# Mutating a minibinder against barley chloroplast IF-1

The target is the S1-like domain of chloroplastic translation initiation factor IF-1 from Hordeum vulgare.

Target sequence: REKKNPREAKVTFEGLVTEALPNGMFRVRLENDTIILGYISGKIRSSSIRILMGDRVKIEVSRYDSSKGRIIYRLP

Starting binder sequence: PRYEAEMIRYIRRILRENPGDMTLREAYRAFLRFLRRVLGGEAERLSEDERDDLYDDFMELFMFERDRYRAARGEPDDEEEEEEEQQ

Modelled complex:
């Protein structure tokens, strides 16, 4: 069984959605006070989960553009 | 990623044919067209989880290619500023 290493470590953070933007993006303040733009994952979209201002989320930050991330969970 | 080369080729084509700025909503429609036109019948055999994974891959590639395309044209990334008219 072959194992691919270069994409093993996706960095995830917890954050607070501070603003829902009209183009489907969200402004998310991370626990380290960094503010990034997030977009919902395909799983969130297909599950009909709504992301609203005030929601706490898990977000995967891009290794190539640290200003953007993918929202993968809505936290309770 | 599955179908990575096909996605990159398709994304680059639509960026060239659409010299205006494509929004993220338009990117989703482009993903649906990619499934239909490039994958065809194979797309119908994908599970929902496989489609979700492909969507994630497509969107990541789209944003990467669009940012590179904009940089080559000397345009700033205005996704981070969003349209001010929406306030």
């Amino acid at each position: 069984r072959e194992k691919k290493n270069p994409r093993e470590a996706k960095v995830t953070f917890e954050g607070l959605v501070t603003e829902a933007l009209p183009n489907g993006m969200f402004r998310v303040r991370l626990e380290n006070d960094t503010i990034i733009l997030g977009y919902i994952s395909g799983k969130i979209r297909s599950s009909s989960i709504r992301i609203l201002m005030g929601d706490r989320v898990k977000i995967e930050v891009s290794r190539y553009d640290s200003s953007k991330g993918r929202i993968i969970y809505r936290l309770p | 990623p599955r179908y990575e080369a096909e996605m990159i080729r398709y994304i680059r084509r639509i960026l060239r044919e659409n010299p205006g700025d494509m929004t993220l909503r338009e990117a989703y429609r482009a993903f649906l067209r990619f499934l239909r036109r490039v994958l065809g019948g194979e797309a119908e055999r994908l599970s929902e989880d496989e489609r979700d994974d492909l969507y994630d891959d497509f969107m990541e590639l789209f944003m990467f290619e669009r940012d590179r395309y904009r940089a080559a044209r000397g345009e700033p990334d205005d996704e981070e500023e969003e349209e001010e008219e929406q306030q």

All structures here are predicted, and every binding outcome is inferred from them rather than measured.

## 1. Pro1→Phe and Glu60→Gln

The binder's N-terminal Pro1 rests against target Arg7, while Glu60 in helix 4 forms salt bridges with target Lys10 and Arg70. This mutant is predicted to bind worse than the starting design, which remains the current lead. It cannot be placed reliably on the target. Losing Glu60's charge is a plausible cause, although Phe1 may contribute.

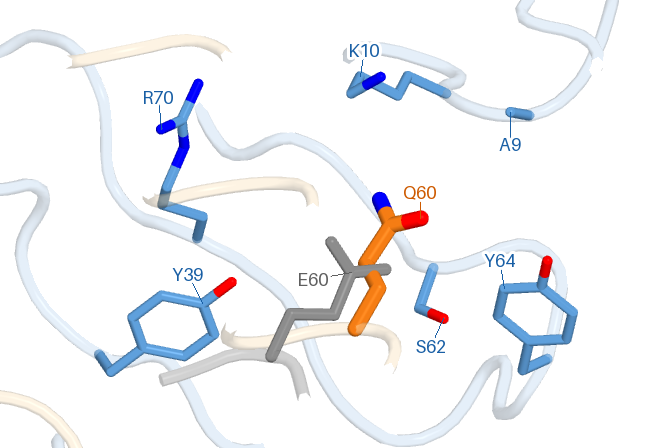
Glu60→Gln, with the old side chain gray, the new one orange, and target Ala9, Lys10, Tyr39, Ser62, Tyr64 and Arg70 blue. In every panel, a dashed line is a polar contact in that particular model; the text goes by what most predictions agree on, which may be fewer bonds.

## 2. Asp52→Phe and Met59→Ile

In helix 4, Asp52 touches target Gly42 and Lys43 and hydrogen-bonds to Ser46, while Met59 meets target Tyr39. The computed affinity roughly equals that of the current lead. Both replacements keep their neighbors, but the binder shifts and its Asp49 loses a salt bridge to target Lys43. Gains and losses may cancel.

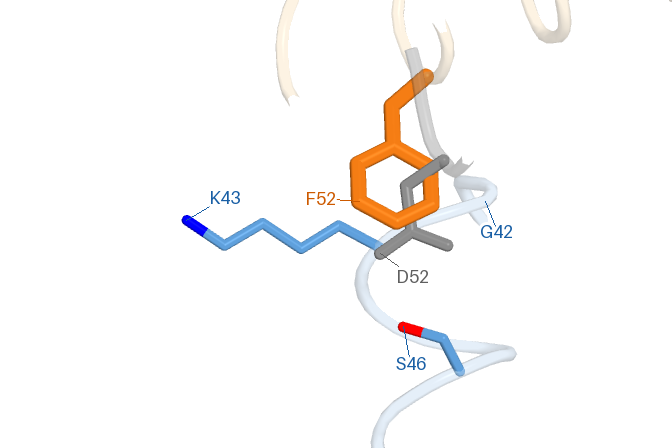
Asp52→Phe beside target Gly42, Lys43 and Ser46.

## 3. Gln86→Asp

Gln86, in the binder's C-terminal tail, has no lasting target contact. The mutant shows essentially unchanged predicted binding. Although the binder shifts, Asp86 also finds no partner, which probably explains why its charge matters little.

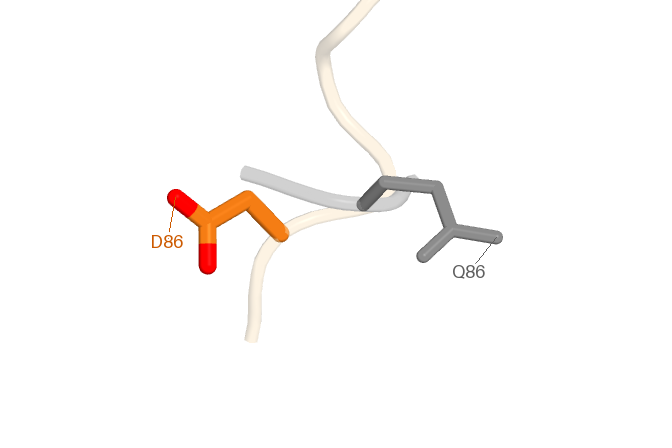
Gln86→Asp, with the old binder overlaid on the new pose and no target residue near enough to draw.

## 4. Glu60→Gln and Gln86→Ile

Glu60 pairs with target Lys10 and Arg70, whereas the tail's Gln86 is free. Checked in silico, this looks like a downgrade, and no dependable complex emerges. Glu60→Gln, shared with mutant 1, is the likely cause: glutamine has glutamate's size but cannot form salt bridges.

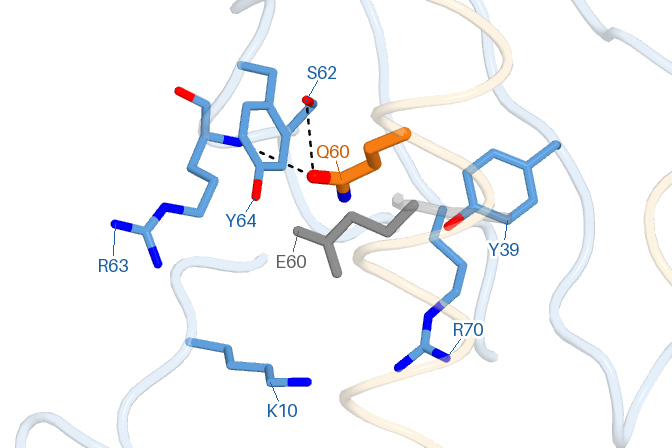
Glu60→Gln among target Lys10, Tyr39, Ser62, Arg63, Tyr64 and Arg70.

## 5. Arg25→Asn and Gln86→Phe

Arg25 in helix 2 hydrogen-bonds to the backbone of target Pro22, and the tail's Gln86 has no regular partner. The mutant is expected to bind about as well as the current lead. The binder shifts, Asn25 grazes target Arg45, and Phe86 stays free, so that hydrogen bond seems dispensable.

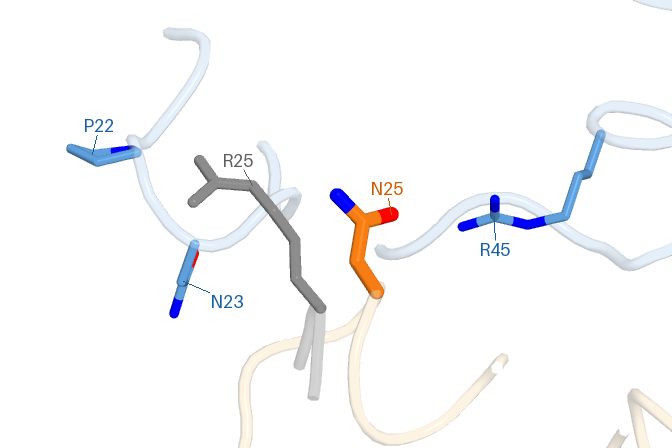
Arg25→Asn near target Pro22, Asn23 and Arg45.

## 6. Met59→Ile and Met63→Val

Both helix 4 methionines touch target Tyr39, and Met63 also reaches target Met25 and Lys68. The predicted affinity slightly exceeds that of the starting design, making this the current lead. Ile59 retains target Tyr39, while Val63 keeps only target Lys68. Shorter, branched side chains may lose less freedom on binding, but neither mutation can be credited alone.

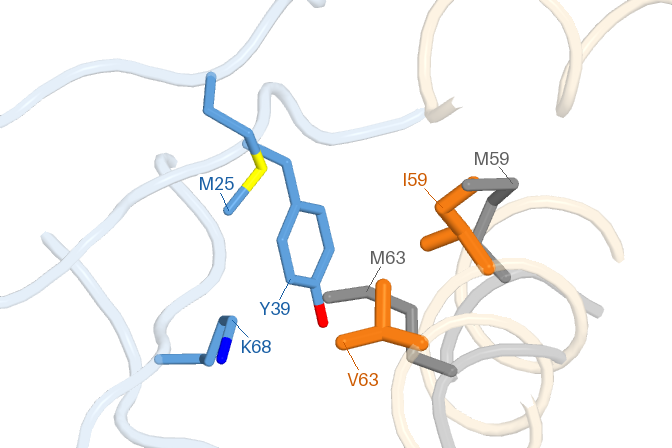
Met63→Val and Met59→Ile with target Met25, Tyr39 and Lys68.

## 7. Ile59→Leu

The newly adopted Ile59 lies against target Tyr39. The mutant shows about the same modelled binding as the current lead. Leu59 meets the same ring despite a shift in the binder, suggesting that several medium-sized hydrophobic residues fit. Ile59 stays.

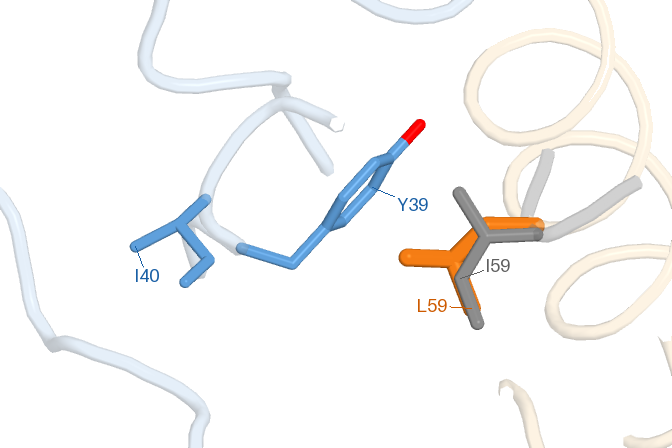
Ile59→Leu beside target Tyr39 and Ile40.

## 8. Glu60→Ser and Val63→Tyr

In the current lead, Glu60 forms salt bridges with target Arg63 and Arg70, hydrogen-bonds to target Ser62 and the Arg63 backbone, and touches target Tyr64. Val63 contacts target Lys68. In silico, this looks like a large downgrade, with no trustworthy placement. Serine is probably too short and lacks the charge for that network, and tyrosine may add crowding.

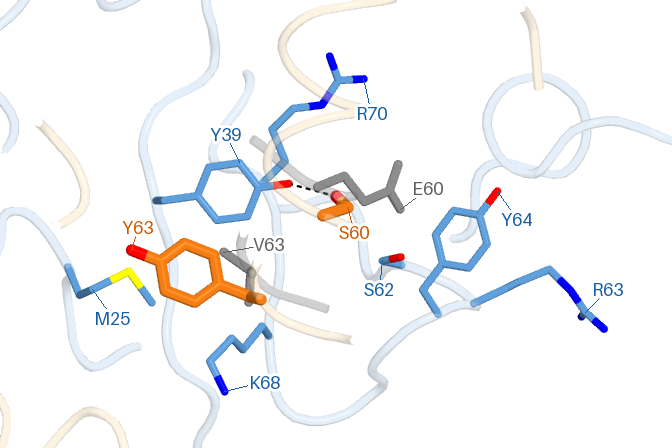
Glu60→Ser and Val63→Tyr with target Met25, Tyr39, Ser62, Arg63, Tyr64, Lys68 and Arg70.

## 9. Glu48→Ser and Glu60→Gln

In helix 4, Glu48 only brushes target Ser46, while Glu60 bridges target Arg63 and Arg70. The mutant is predicted to bind worse than the current lead. Its position is uncertain, as with both earlier Gln60 mutants, again implicating the lost charge.

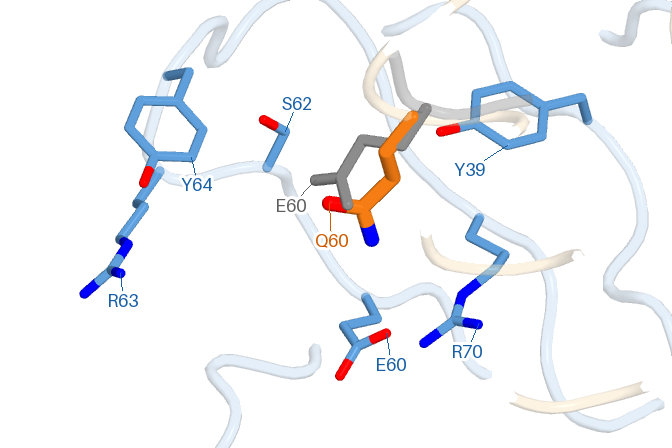
Binder Glu60→Gln with the target's Tyr39, Glu60, Ser62, Arg63, Tyr64 and Arg70.

## 10. Glu84→Asp

Glu84 sits in the binder's tail without a consistent partner. The expected affinity roughly matches that of the current lead. Asp84 touches target Pro22 but also approaches the negatively charged target Glu19, so repulsion may offset the added contact.

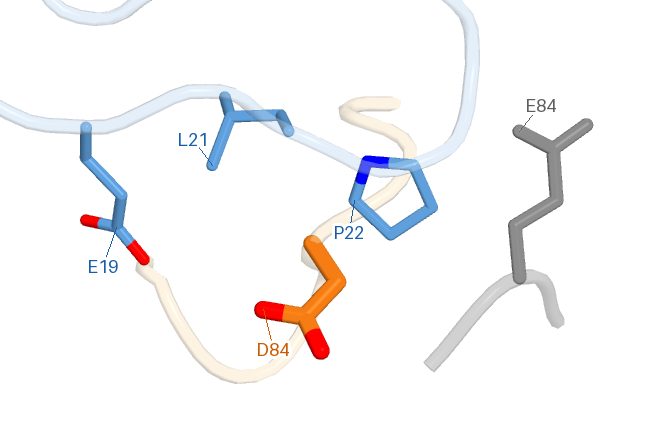
Glu84→Asp near target Glu19, Leu21 and Pro22, with the old binder overlaid on the new pose.

## 11. Glu4→Phe and Leu61→Phe

Target Tyr64 is touched lightly by Glu4 in helix 1 and more fully by Leu61 in helix 4. The mutant shows little change in predicted binding. Neither phenylalanine keeps a stable target contact, suggesting that the original contacts contribute little.

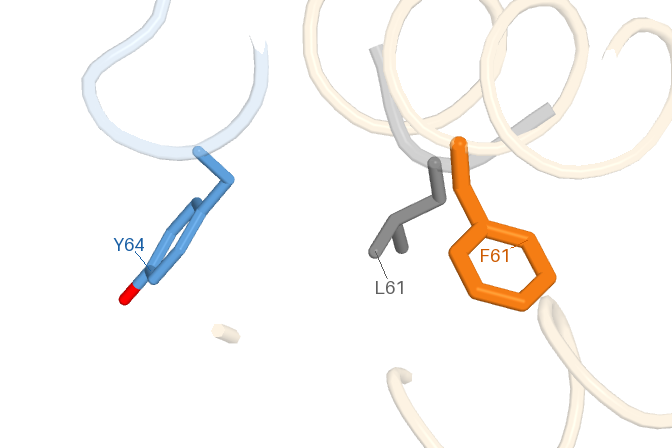
Leu61→Phe with target Tyr64.

## 12. Asp52→Phe

Asp52 in helix 4 still contacts target Gly42 and Lys43 and hydrogen-bonds to Ser46. Checked in silico, this looks like a large upgrade, and it becomes the current lead. Phe52 gives up the hydrogen bond but lies against all three target residues. Its ring probably covers the helix surface that glycine leaves exposed, along with lysine's hydrocarbon stem. Mutant 2 differs from this one only in having Met63, yet brings no predicted gain, so the benefit appears to depend on context.

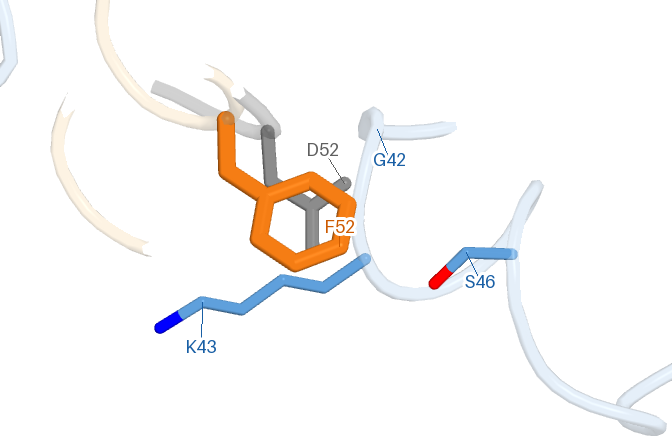
Asp52→Phe against target Gly42, Lys43 and Ser46.

## 13. Tyr55→Gln and Glu60→Trp

Tyr55 in helix 4 covers target Gly42, while Glu60 engages target Lys10, Arg70 and Ser62 through Tyr64. The mutant is predicted to bind far worse than the current lead. No credible arrangement emerges. Bulky, neutral tryptophan probably disrupts the polar network, and losing Tyr55's ring may add to the cost.

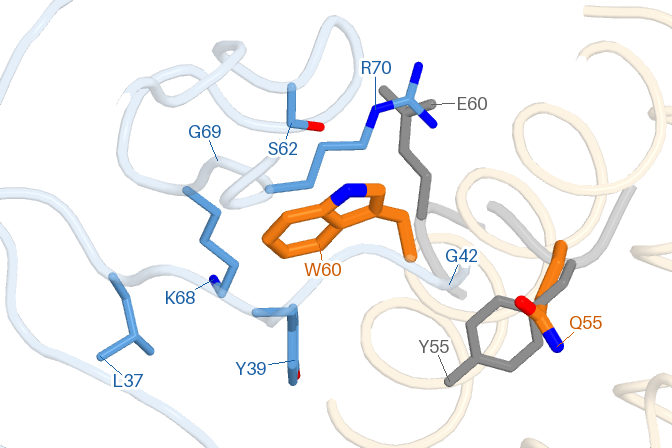
Glu60→Trp and Tyr55→Gln with target Leu37, Tyr39, Gly42, Ser62, Lys68, Gly69 and Arg70.

## 14. Glu60→Val

Here Glu60 changes alone, giving up its salt bridges to target Lys10 and Arg70. The computed affinity trails far behind that of the current lead, and the binder has no reliable placement. This isolates position 60 as important, presumably because valine supplies neither charge nor side-chain hydrogen bonds.

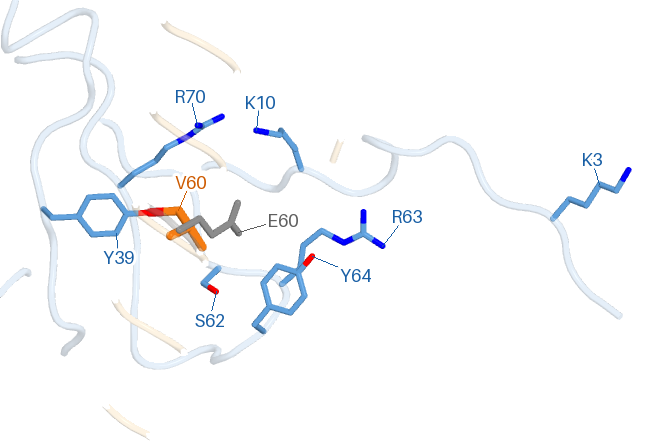
Glu60→Val among target Lys3, Lys10, Tyr39, Ser62, Arg63, Tyr64 and Arg70.

## 15. Tyr28→Ala and Phe52→Asn

Tyr28 in helix 2 leans on target Arg45, and Phe52 covers target Gly42, Lys43 and Ser46. The mutant shows greatly reduced predicted binding. Ala28 still contacts target Arg45, but Asn52 only skims its three neighbors. Given mutant 12, losing the phenyl ring at 52 is the likelier cause.

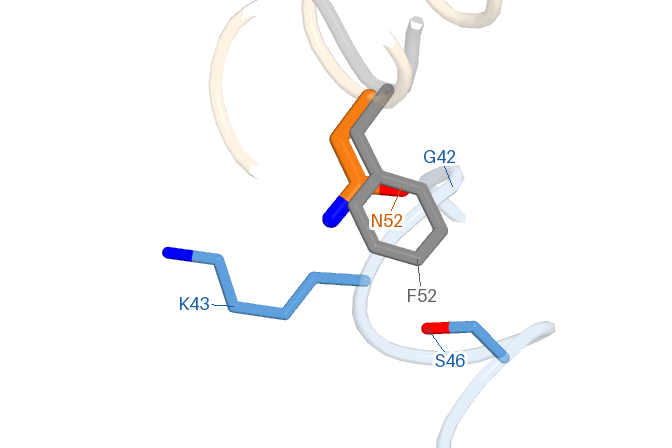
Phe52→Asn beside target Gly42, Lys43 and Ser46.

## 16. Leu24→Gln

Leu24 in helix 2 nestles against target Gly24 and Met25. Computationally, this looks like a severe downgrade. The complex is too uncertain to interpret, but a polar amide probably suits this nonpolar patch poorly.

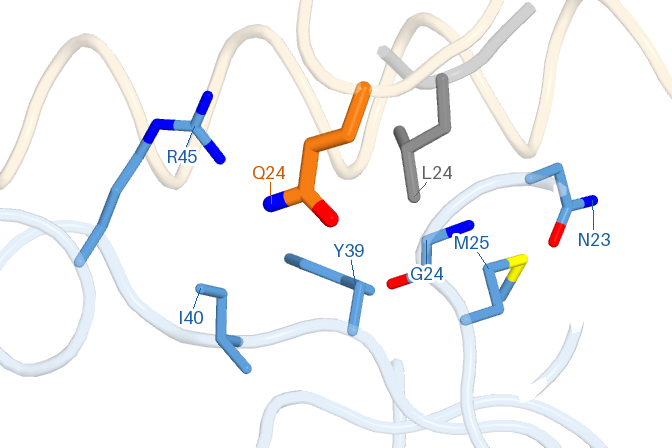
Leu24→Gln with target Asn23, Gly24, Met25, Tyr39, Ile40 and Arg45.

## 17. Asp53→Leu and Tyr55→Val

In helix 4, Asp53 has no persistent target contact, and Tyr55 rests on target Gly42. The mutant is expected to bind far worse than the current lead. Leu53 remains unengaged, and Val55 hardly reaches target Gly42. Lost aromatic coverage is a reasonable explanation, although the two mutations are not tested separately.

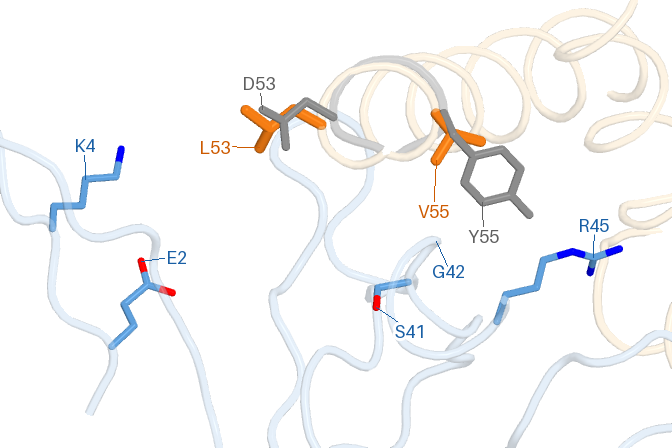
Tyr55→Val and Asp53→Leu with target Glu2, Lys4, Ser41, Gly42 and Arg45.

## 18. Tyr28→Ala and Asp53→Glu

Tyr28 in helix 2 contacts target Arg45, while Asp53 in helix 4 lacks a steady partner. The predicted affinity exceeds that of the current lead, so both mutations are kept. Ala28 only grazes target Arg45, and Glu53 gains no partner, leaving the improvement unexplained by contacts. Both new residues favor helices, which might stabilize the binder.

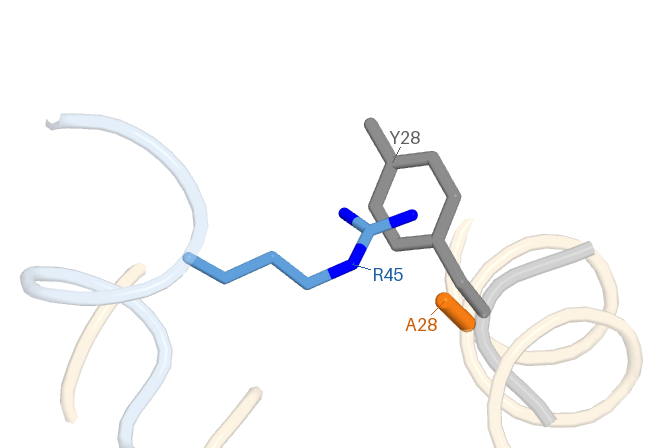
Tyr28→Ala beside target Arg45.

## 19. Asp56→Ser and Leu61→Ile

Asp56 in helix 4 touches target Ser41, hydrogen-bonds to the target Gly42 backbone, and holds target Arg70 through a salt bridge and a backbone hydrogen bond. Leu61 meets target Tyr64. The mutant shows sharply reduced modelled binding and no dependable placement. Since position 61 tolerates change in mutant 11, losing Asp56 is the stronger suspect.

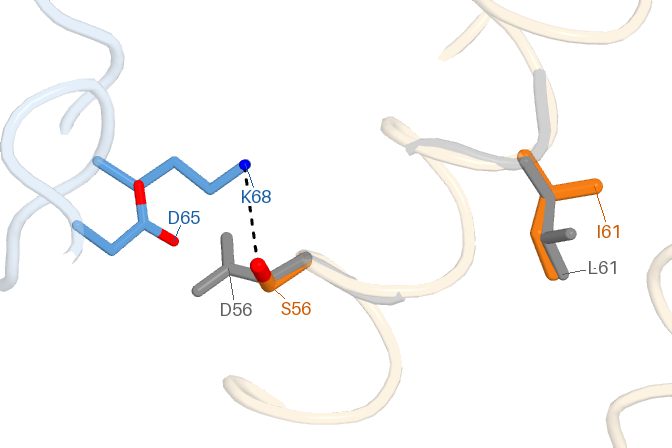
Asp56→Ser and Leu61→Ile with target Asp65 and Lys68, the old binder overlaid on the new pose.

## What the target wants from a binder

The best design is mutant 18, which carries Tyr28→Ala, Asp52→Phe, Asp53→Glu, Met59→Ile and Met63→Val. It is predicted to bind far better than the starting design, with a confidently modelled interface.

Final binder sequence: PRYEAEMIRYIRRILRENPGDMTLREAARAFLRFLRRVLGGEAERLSEDERFELYDDFIELFVFERDRYRAARGEPDDEEEEEEEQQ

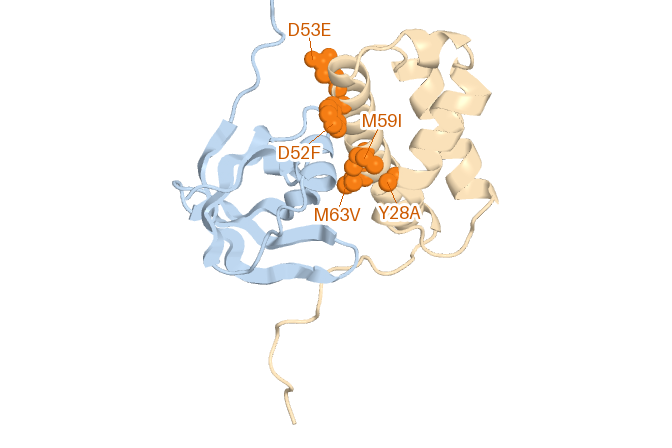
The final complex, with the target pale blue, the binder pale orange, and side chains that differ from the start as orange spheres.

The predictions favor an interface carried mainly by binder helix 4, with acidic side chains facing the basic patch around target Arg70. Glu60 has the strongest support, since every mutant replacing it fares worse. Asp56 probably matters too, though its evidence comes from a double mutant.

They also favor nonpolar coverage beside that patch: aromatic Phe52, and probably Tyr55, over the target helix at Gly42, and hydrophobic Leu24 against target Gly24 and Met25. A medium-sized hydrophobic residue at binder position 59 and a compact one at 63 appear to suit target Tyr39 and Lys68. Binder Ala28 and Glu53 help as a pair, while positions 4, 25, 84 and 86 seem tolerant.

The changes to avoid, on these predictions, are removing the negative charge at binder position 60 or probably 56, placing polar side chains at 24 or 52, and, less certainly, giving up the ring at 55.